# Editing a minibinder against Shewanella Cas2

The target was the CRISPR-associated endoribonuclease Cas2 from Shewanella.

Target sequence: MSNHKYQFLICYDIREPRRLQKLQRLLRRHCLKLQASVYLFKGNSQAGESLRQQISQHIDRRQDDVRVYQLSLHCLCEFYGLLPWPKEIFYADLPVFRHQPLIAHAAQAK

Starting binder sequence: SHLYRRGERETVTIRFPDGREQELTVNLSKNMSEENFEEAERIIEEMRQGKLKRDEMVIVIRNEDGFIVRVIKVRRHRRR

All structures and binding changes described here were predicted by a computational model, and none was measured.

## Step 1: E64Y and R75F

Our model suggested that E64Y and R75F together did not affect recognition of the target. The binder's loop residue Glu64 had rested against target His74, which tyrosine only grazed. On binder strand 4, Arg75 had brushed target Tyr12, Asp13 and Ser37, while phenylalanine brushed only Asp13. Neither ring found a snug seat, and neither edit was kept.

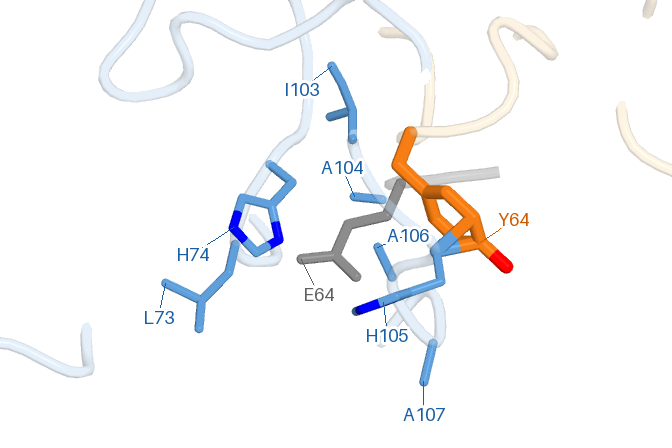
E64Y near target His74 and its neighbours, with the old side chain gray, the new one orange and target residues blue. The close-ups each come from a single predicted structure, whose polar contacts are dashed; the discussion ignores those that don't recur across predictions.

## Step 2: R76H

Were the binder to take on R76H, the predicted result would be essentially no change in binding. Histidine in this loop lay against target Ala36 and Leu83, just as arginine had. Binder His77 gained a hydrogen bond to target Asp13 without evident benefit, so the starting design remained the baseline.

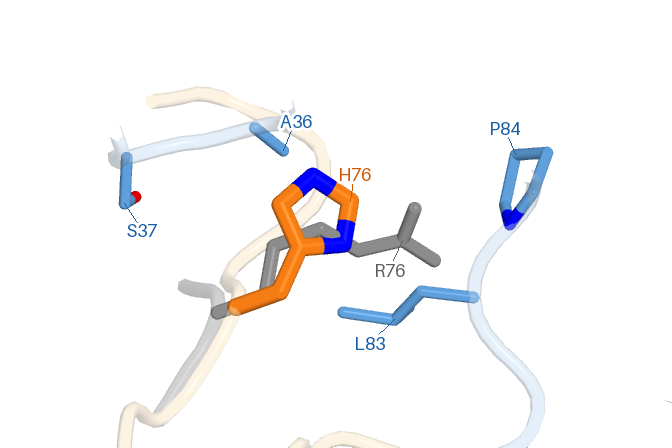
R76H beside target Ala36, Ser37, Leu83 and Pro84.

## Step 3: F16L

Carrying F16L, the binder was predicted to attach more firmly. On strand 1, phenylalanine had pressed against target Tyr80 and Gly81, which leucine touched only lightly. Meanwhile, Met47 on binder helix 1 came into contact with target Tyr80. The smaller side chain may have let the binder settle better around that ring. F16L entered the baseline.

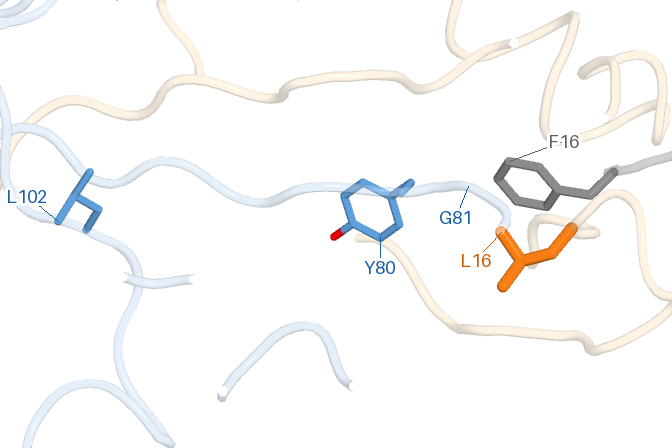
F16L with target Tyr80, Gly81 and Leu102.

## Step 4: Q22R and R78H

Together, Q22R and R78H were computed to be favorable for binding. On binder strand 2, Arg22 made less contact with target Tyr80 than glutamine had. In the binder's tail, Arg78 had lacked a steady partner, whereas His78 met the hydrophobic target Leu20. Binder Arg76 also gained contact with target Ser37. A better-seated tail was plausible, but neither edit could be credited alone. Both were carried forward.

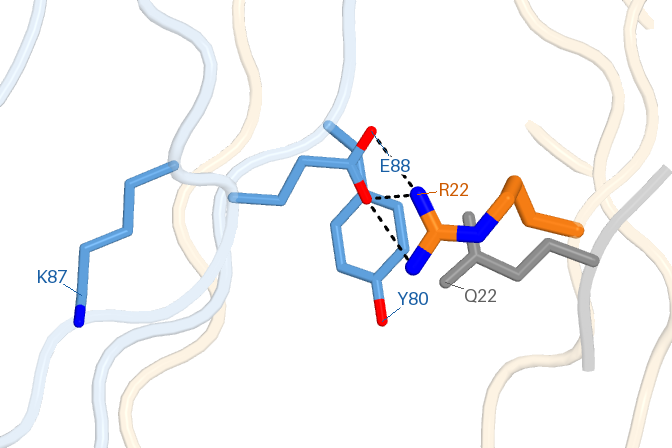
Q22R with target Tyr80, Lys87 and Glu88.

## Step 5: E64D

Given E64D, the binder was expected to bind the target worse. Aspartate preserved the loop's negative charge on a side chain one carbon shorter, and it still lay against target His74. The contacts did not explain the loss, and the baseline kept Glu64.

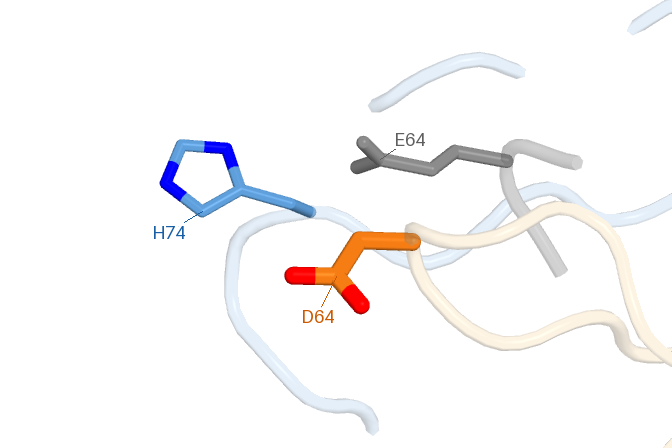
E64D next to target His74.

## Step 6: I72M

Our model suggested that I72M greatly hindered recognition of the target. On strand 4, isoleucine had sat against target Tyr69; methionine gave this up and merely skimmed target Leu9, Cys11 and Arg67. Contacts in the binder's tail shifted too. A compact, branched side chain probably suited this strand better than a long, flexible one. The edit was dropped.

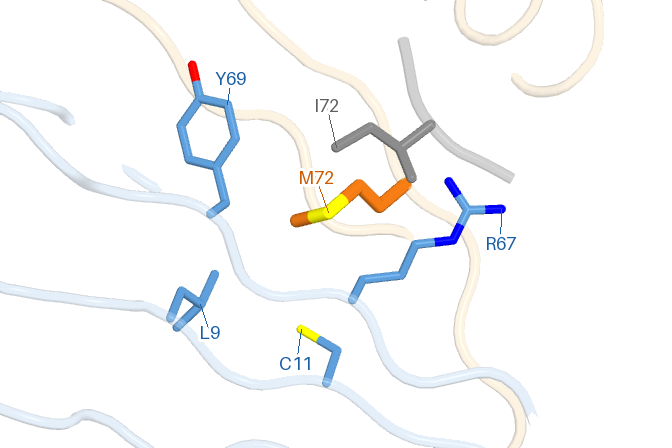
I72M among target Leu9, Cys11, Arg67 and Tyr69.

## Step 7: L28F and H78R

Were the binder to take on L28F and H78R, the modelled result would be weaker binding. Binder loop position 28 had no steady target contact before or after. Restoring binder Arg78 removed the contact with target Leu20, and neighbouring tail residues lost contacts with target Asp13, Arg15 and Ser37, although binder Arg75 gained a salt bridge to that aspartate. This fitted a useful role for binder His78, but L28F could also have contributed. Neither edit was kept.

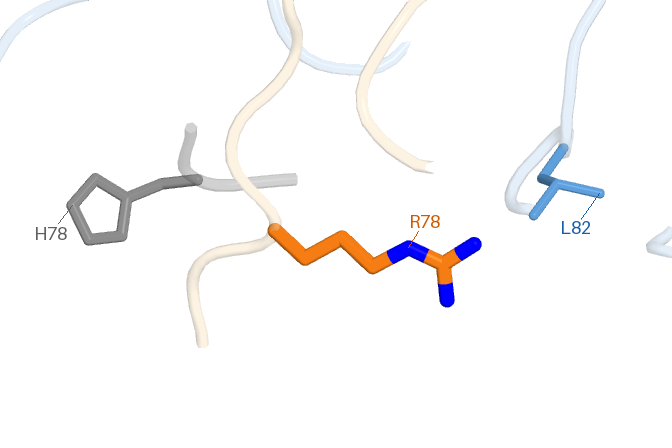
H78R near target Leu82, with the old binder laid onto the new pose.

## Step 8: R76H

Carrying R76H, the baseline was now predicted to attach more firmly. Arginine had touched target Ser37 and hydrogen-bonded to the backbone of target Leu82. Histidine instead nestled against target Ala36 and Ser37 and hydrogen-bonded to the serine, a good match for a compact polar ring. The same edit had been neutral in step 2, so the intervening edits may have positioned the tail to use it. R76H joined the baseline.

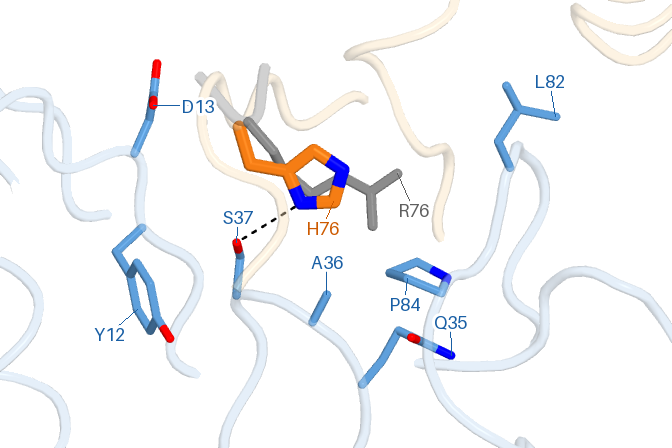
R76H with target Ala36, Ser37, Leu82 and surrounding residues.

## Step 9: V74A

V74A was computed to be strongly unfavorable for binding. Valine on strand 4 had covered target Cys11, while alanine made no lasting contact. Binder His77 and His78 also lost interactions with target Asp13, Arg15 and Leu20, suggesting that this small hydrophobic contact helped anchor the tail beyond it. Valine stayed.

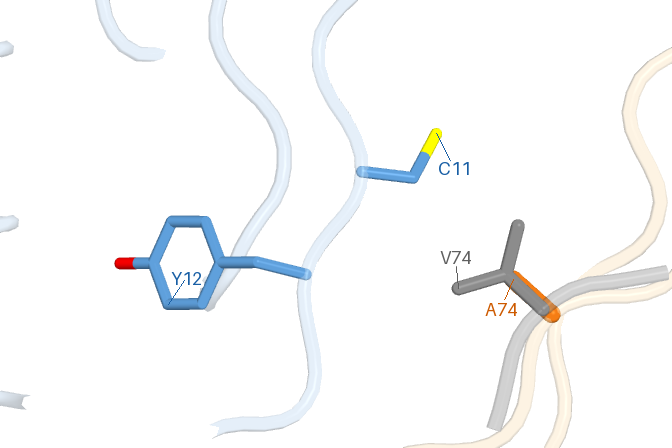
V74A beside target Cys11 and Tyr12.

## Step 10: R62M

Given R62M, the binder was expected to bind less well. On strand 3, methionine preserved arginine's backbone hydrogen bond to target Leu76 and its contact with target Leu76 and Glu78. Being uncharged, however, it could not keep the salt bridge to that glutamate, which probably outweighed the packing gained by binder Ile59 and Ile61. The baseline was unchanged.

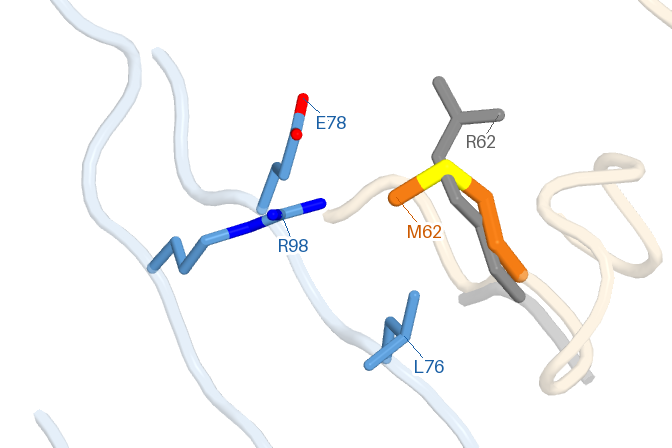
R62M with target Leu76, Glu78 and Arg98.

## Step 11: R79N

Our model suggested that R79N hindered recognition of the target. Arginine in the tail had only grazed the surface, whereas asparagine hydrogen-bonded to target Ser37 and the backbone of target Tyr12. However, binder His76 lost its own bond to that serine, and binder His77 and His78 lost interactions with target Arg15. The new bonds may have displaced more useful ones. The edit was discarded.

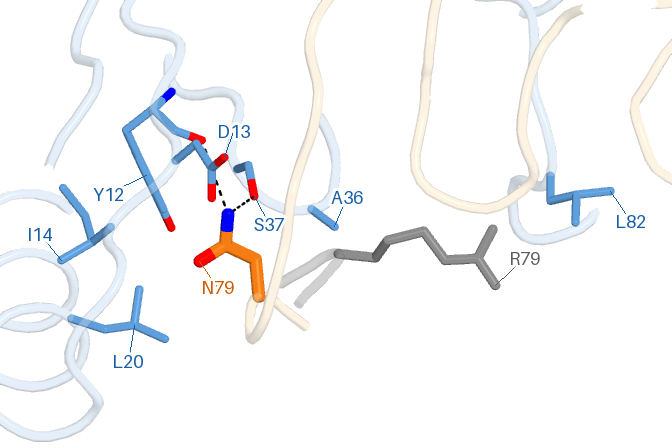
R79N with target Tyr12, Ser37 and nearby residues.

## Step 12: R79K

Were the binder to take on R79K, the predicted result would be reduced binding. Lysine kept the positive charge and the light contact with target Ala36 and Ser37, but no longer brushed target Leu82 and Pro84. Since asparagine had also fared worse, arginine's reach or shape may have mattered, though such faint contacts were thin evidence. The binder retained Arg79.

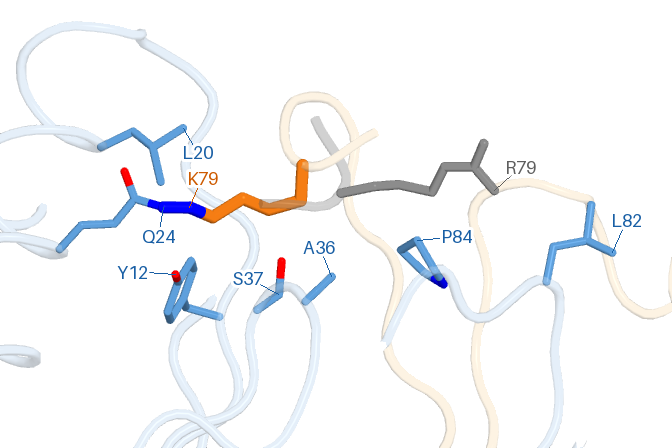
R79K among target residues including Ala36, Ser37, Leu82 and Pro84.

## Step 13: E56D

Carrying E56D, the binder was predicted to attach far less firmly. Both acids on strand 3 only skimmed target Tyr80 and Gly81. Elsewhere, binder Leu16 and Pro17 lost contact with those residues, and binder His78 lost its hydrogen bond to target Arg15. The local contacts did not explain so large an effect, which may have been indirect. The edit was rejected.

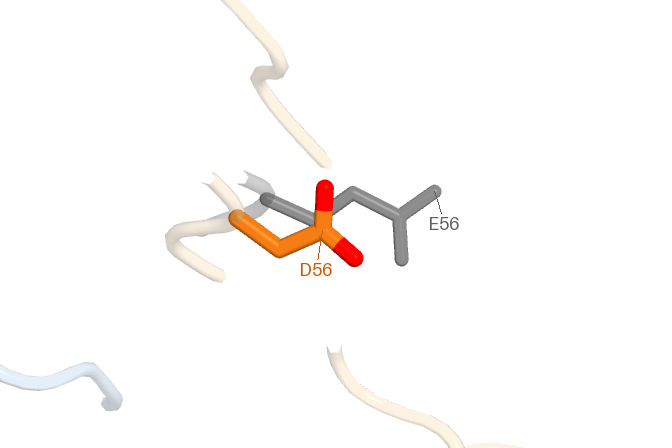
E56D, with no target residue close enough to be drawn.

## Step 14: N63A

N63A was computed to be highly unfavorable for binding. Asparagine at the end of strand 3 had made only glancing contact with target His74, yet the alanine variant could not be placed reliably on the target. Asparagine often stabilizes turns, so it may have supported the adjoining binder loop. It remained in the baseline.

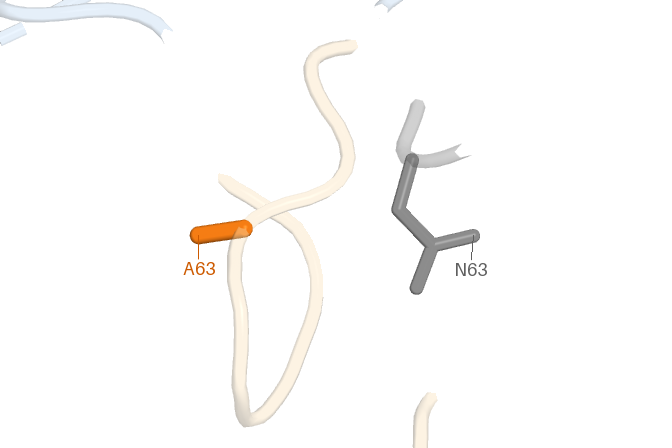
N63A laid onto the earlier design's pose, with no target residue near enough to be drawn.

## Step 15: D18W

Given D18W, the binder was expected to bind much worse. Aspartate in this loop had rested on target Leu82, but tryptophan found no stable partner. Binder Pro17 also came away from target Gly81 and Leu82, and binder Met47 from target Tyr80. The bulky ring probably unsettled this whole patch, and the edit was dropped.

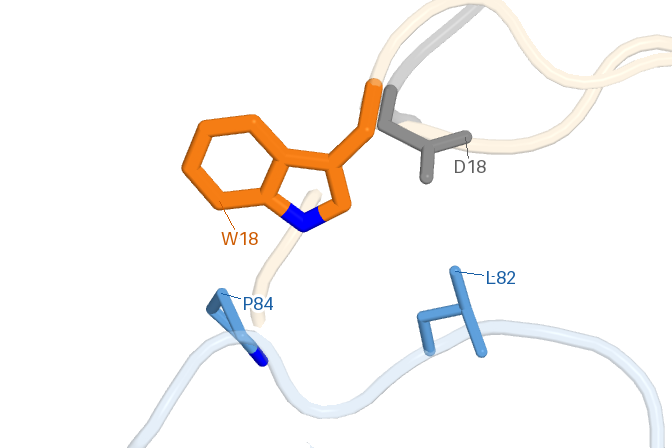
D18W near target Leu82 and Pro84, with the old binder laid onto the new pose.

## Step 16: R62N

Our model suggested that R62N severely hindered recognition of the target. Arginine had linked binder strand 3 to target Leu76 and Glu78, but the variant gave no trustworthy arrangement to inspect. Asparagine lacked both the charge and the long side chain, perhaps explaining why it cost more than methionine had. The baseline kept Arg62.

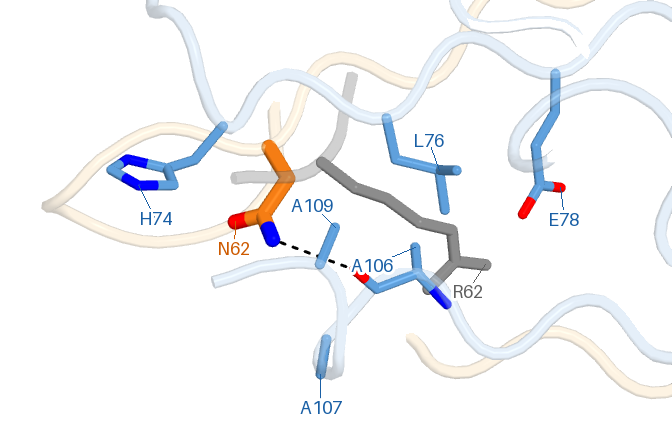
R62N with target residues including His74, Leu76 and Glu78.

## Step 17: M47F

Were the binder to take on M47F, the computed result would be about the same binding. Phenylalanine on helix 1 leaned on target Tyr80 as methionine had, while binder Pro17 lost contact with target Gly81. Either hydrophobic side chain seemed adequate, and methionine was retained.

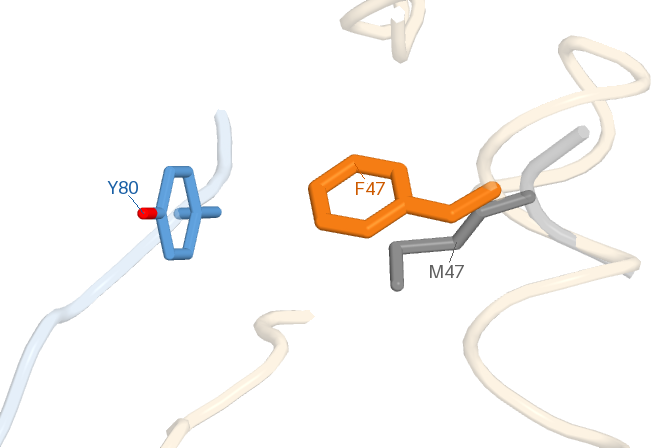
M47F beside target Tyr80.

## What this target wants from a binder

The best design carried F16L, Q22R, R76H and R78H. Its interface was modelled with confidence, and its predicted binding was far better than the starting design's.

Final binder sequence: SHLYRRGERETVTIRLPDGRERELTVNLSKNMSEENFEEAERIIEEMRQGKLKRDEMVIVIRNEDGFIVRVIKVRHHHRR

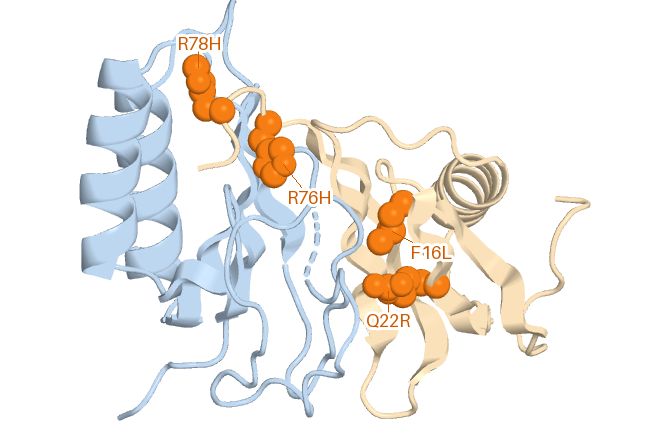
The final complex, with the target pale blue, the binder pale orange and the side chains changed from the start as orange spheres.

The predictions favored a binder strand pairing its Val58, Val60 and Arg62 backbones with target Tyr80, Glu78 and Leu76, with hydrophobic binder Met57, Ile59 and Ile61 alongside. Binder position 62 did best with a long, positive side chain facing target Glu78. On the binder's next strand, branched hydrophobic Ile72 and Val74 suited target Tyr69 and Cys11.

Around target Tyr80, the model preferred leucine to phenylalanine at binder position 16 and accepted methionine or phenylalanine at 47. In the binder's tail, it favored His76 near target Ser37 once the other edits were present, and it appeared to favor His78 near target Arg15 and Leu20, although that edit was never isolated.

The predictions argued against shortening binder Glu56 or Glu64, putting tryptophan in place of Asp18, or making the replacements tried at Asn63 and Arg79. Light contact with the target did not make a position safe to edit, and new hydrogen bonds had to be weighed against those lost nearby.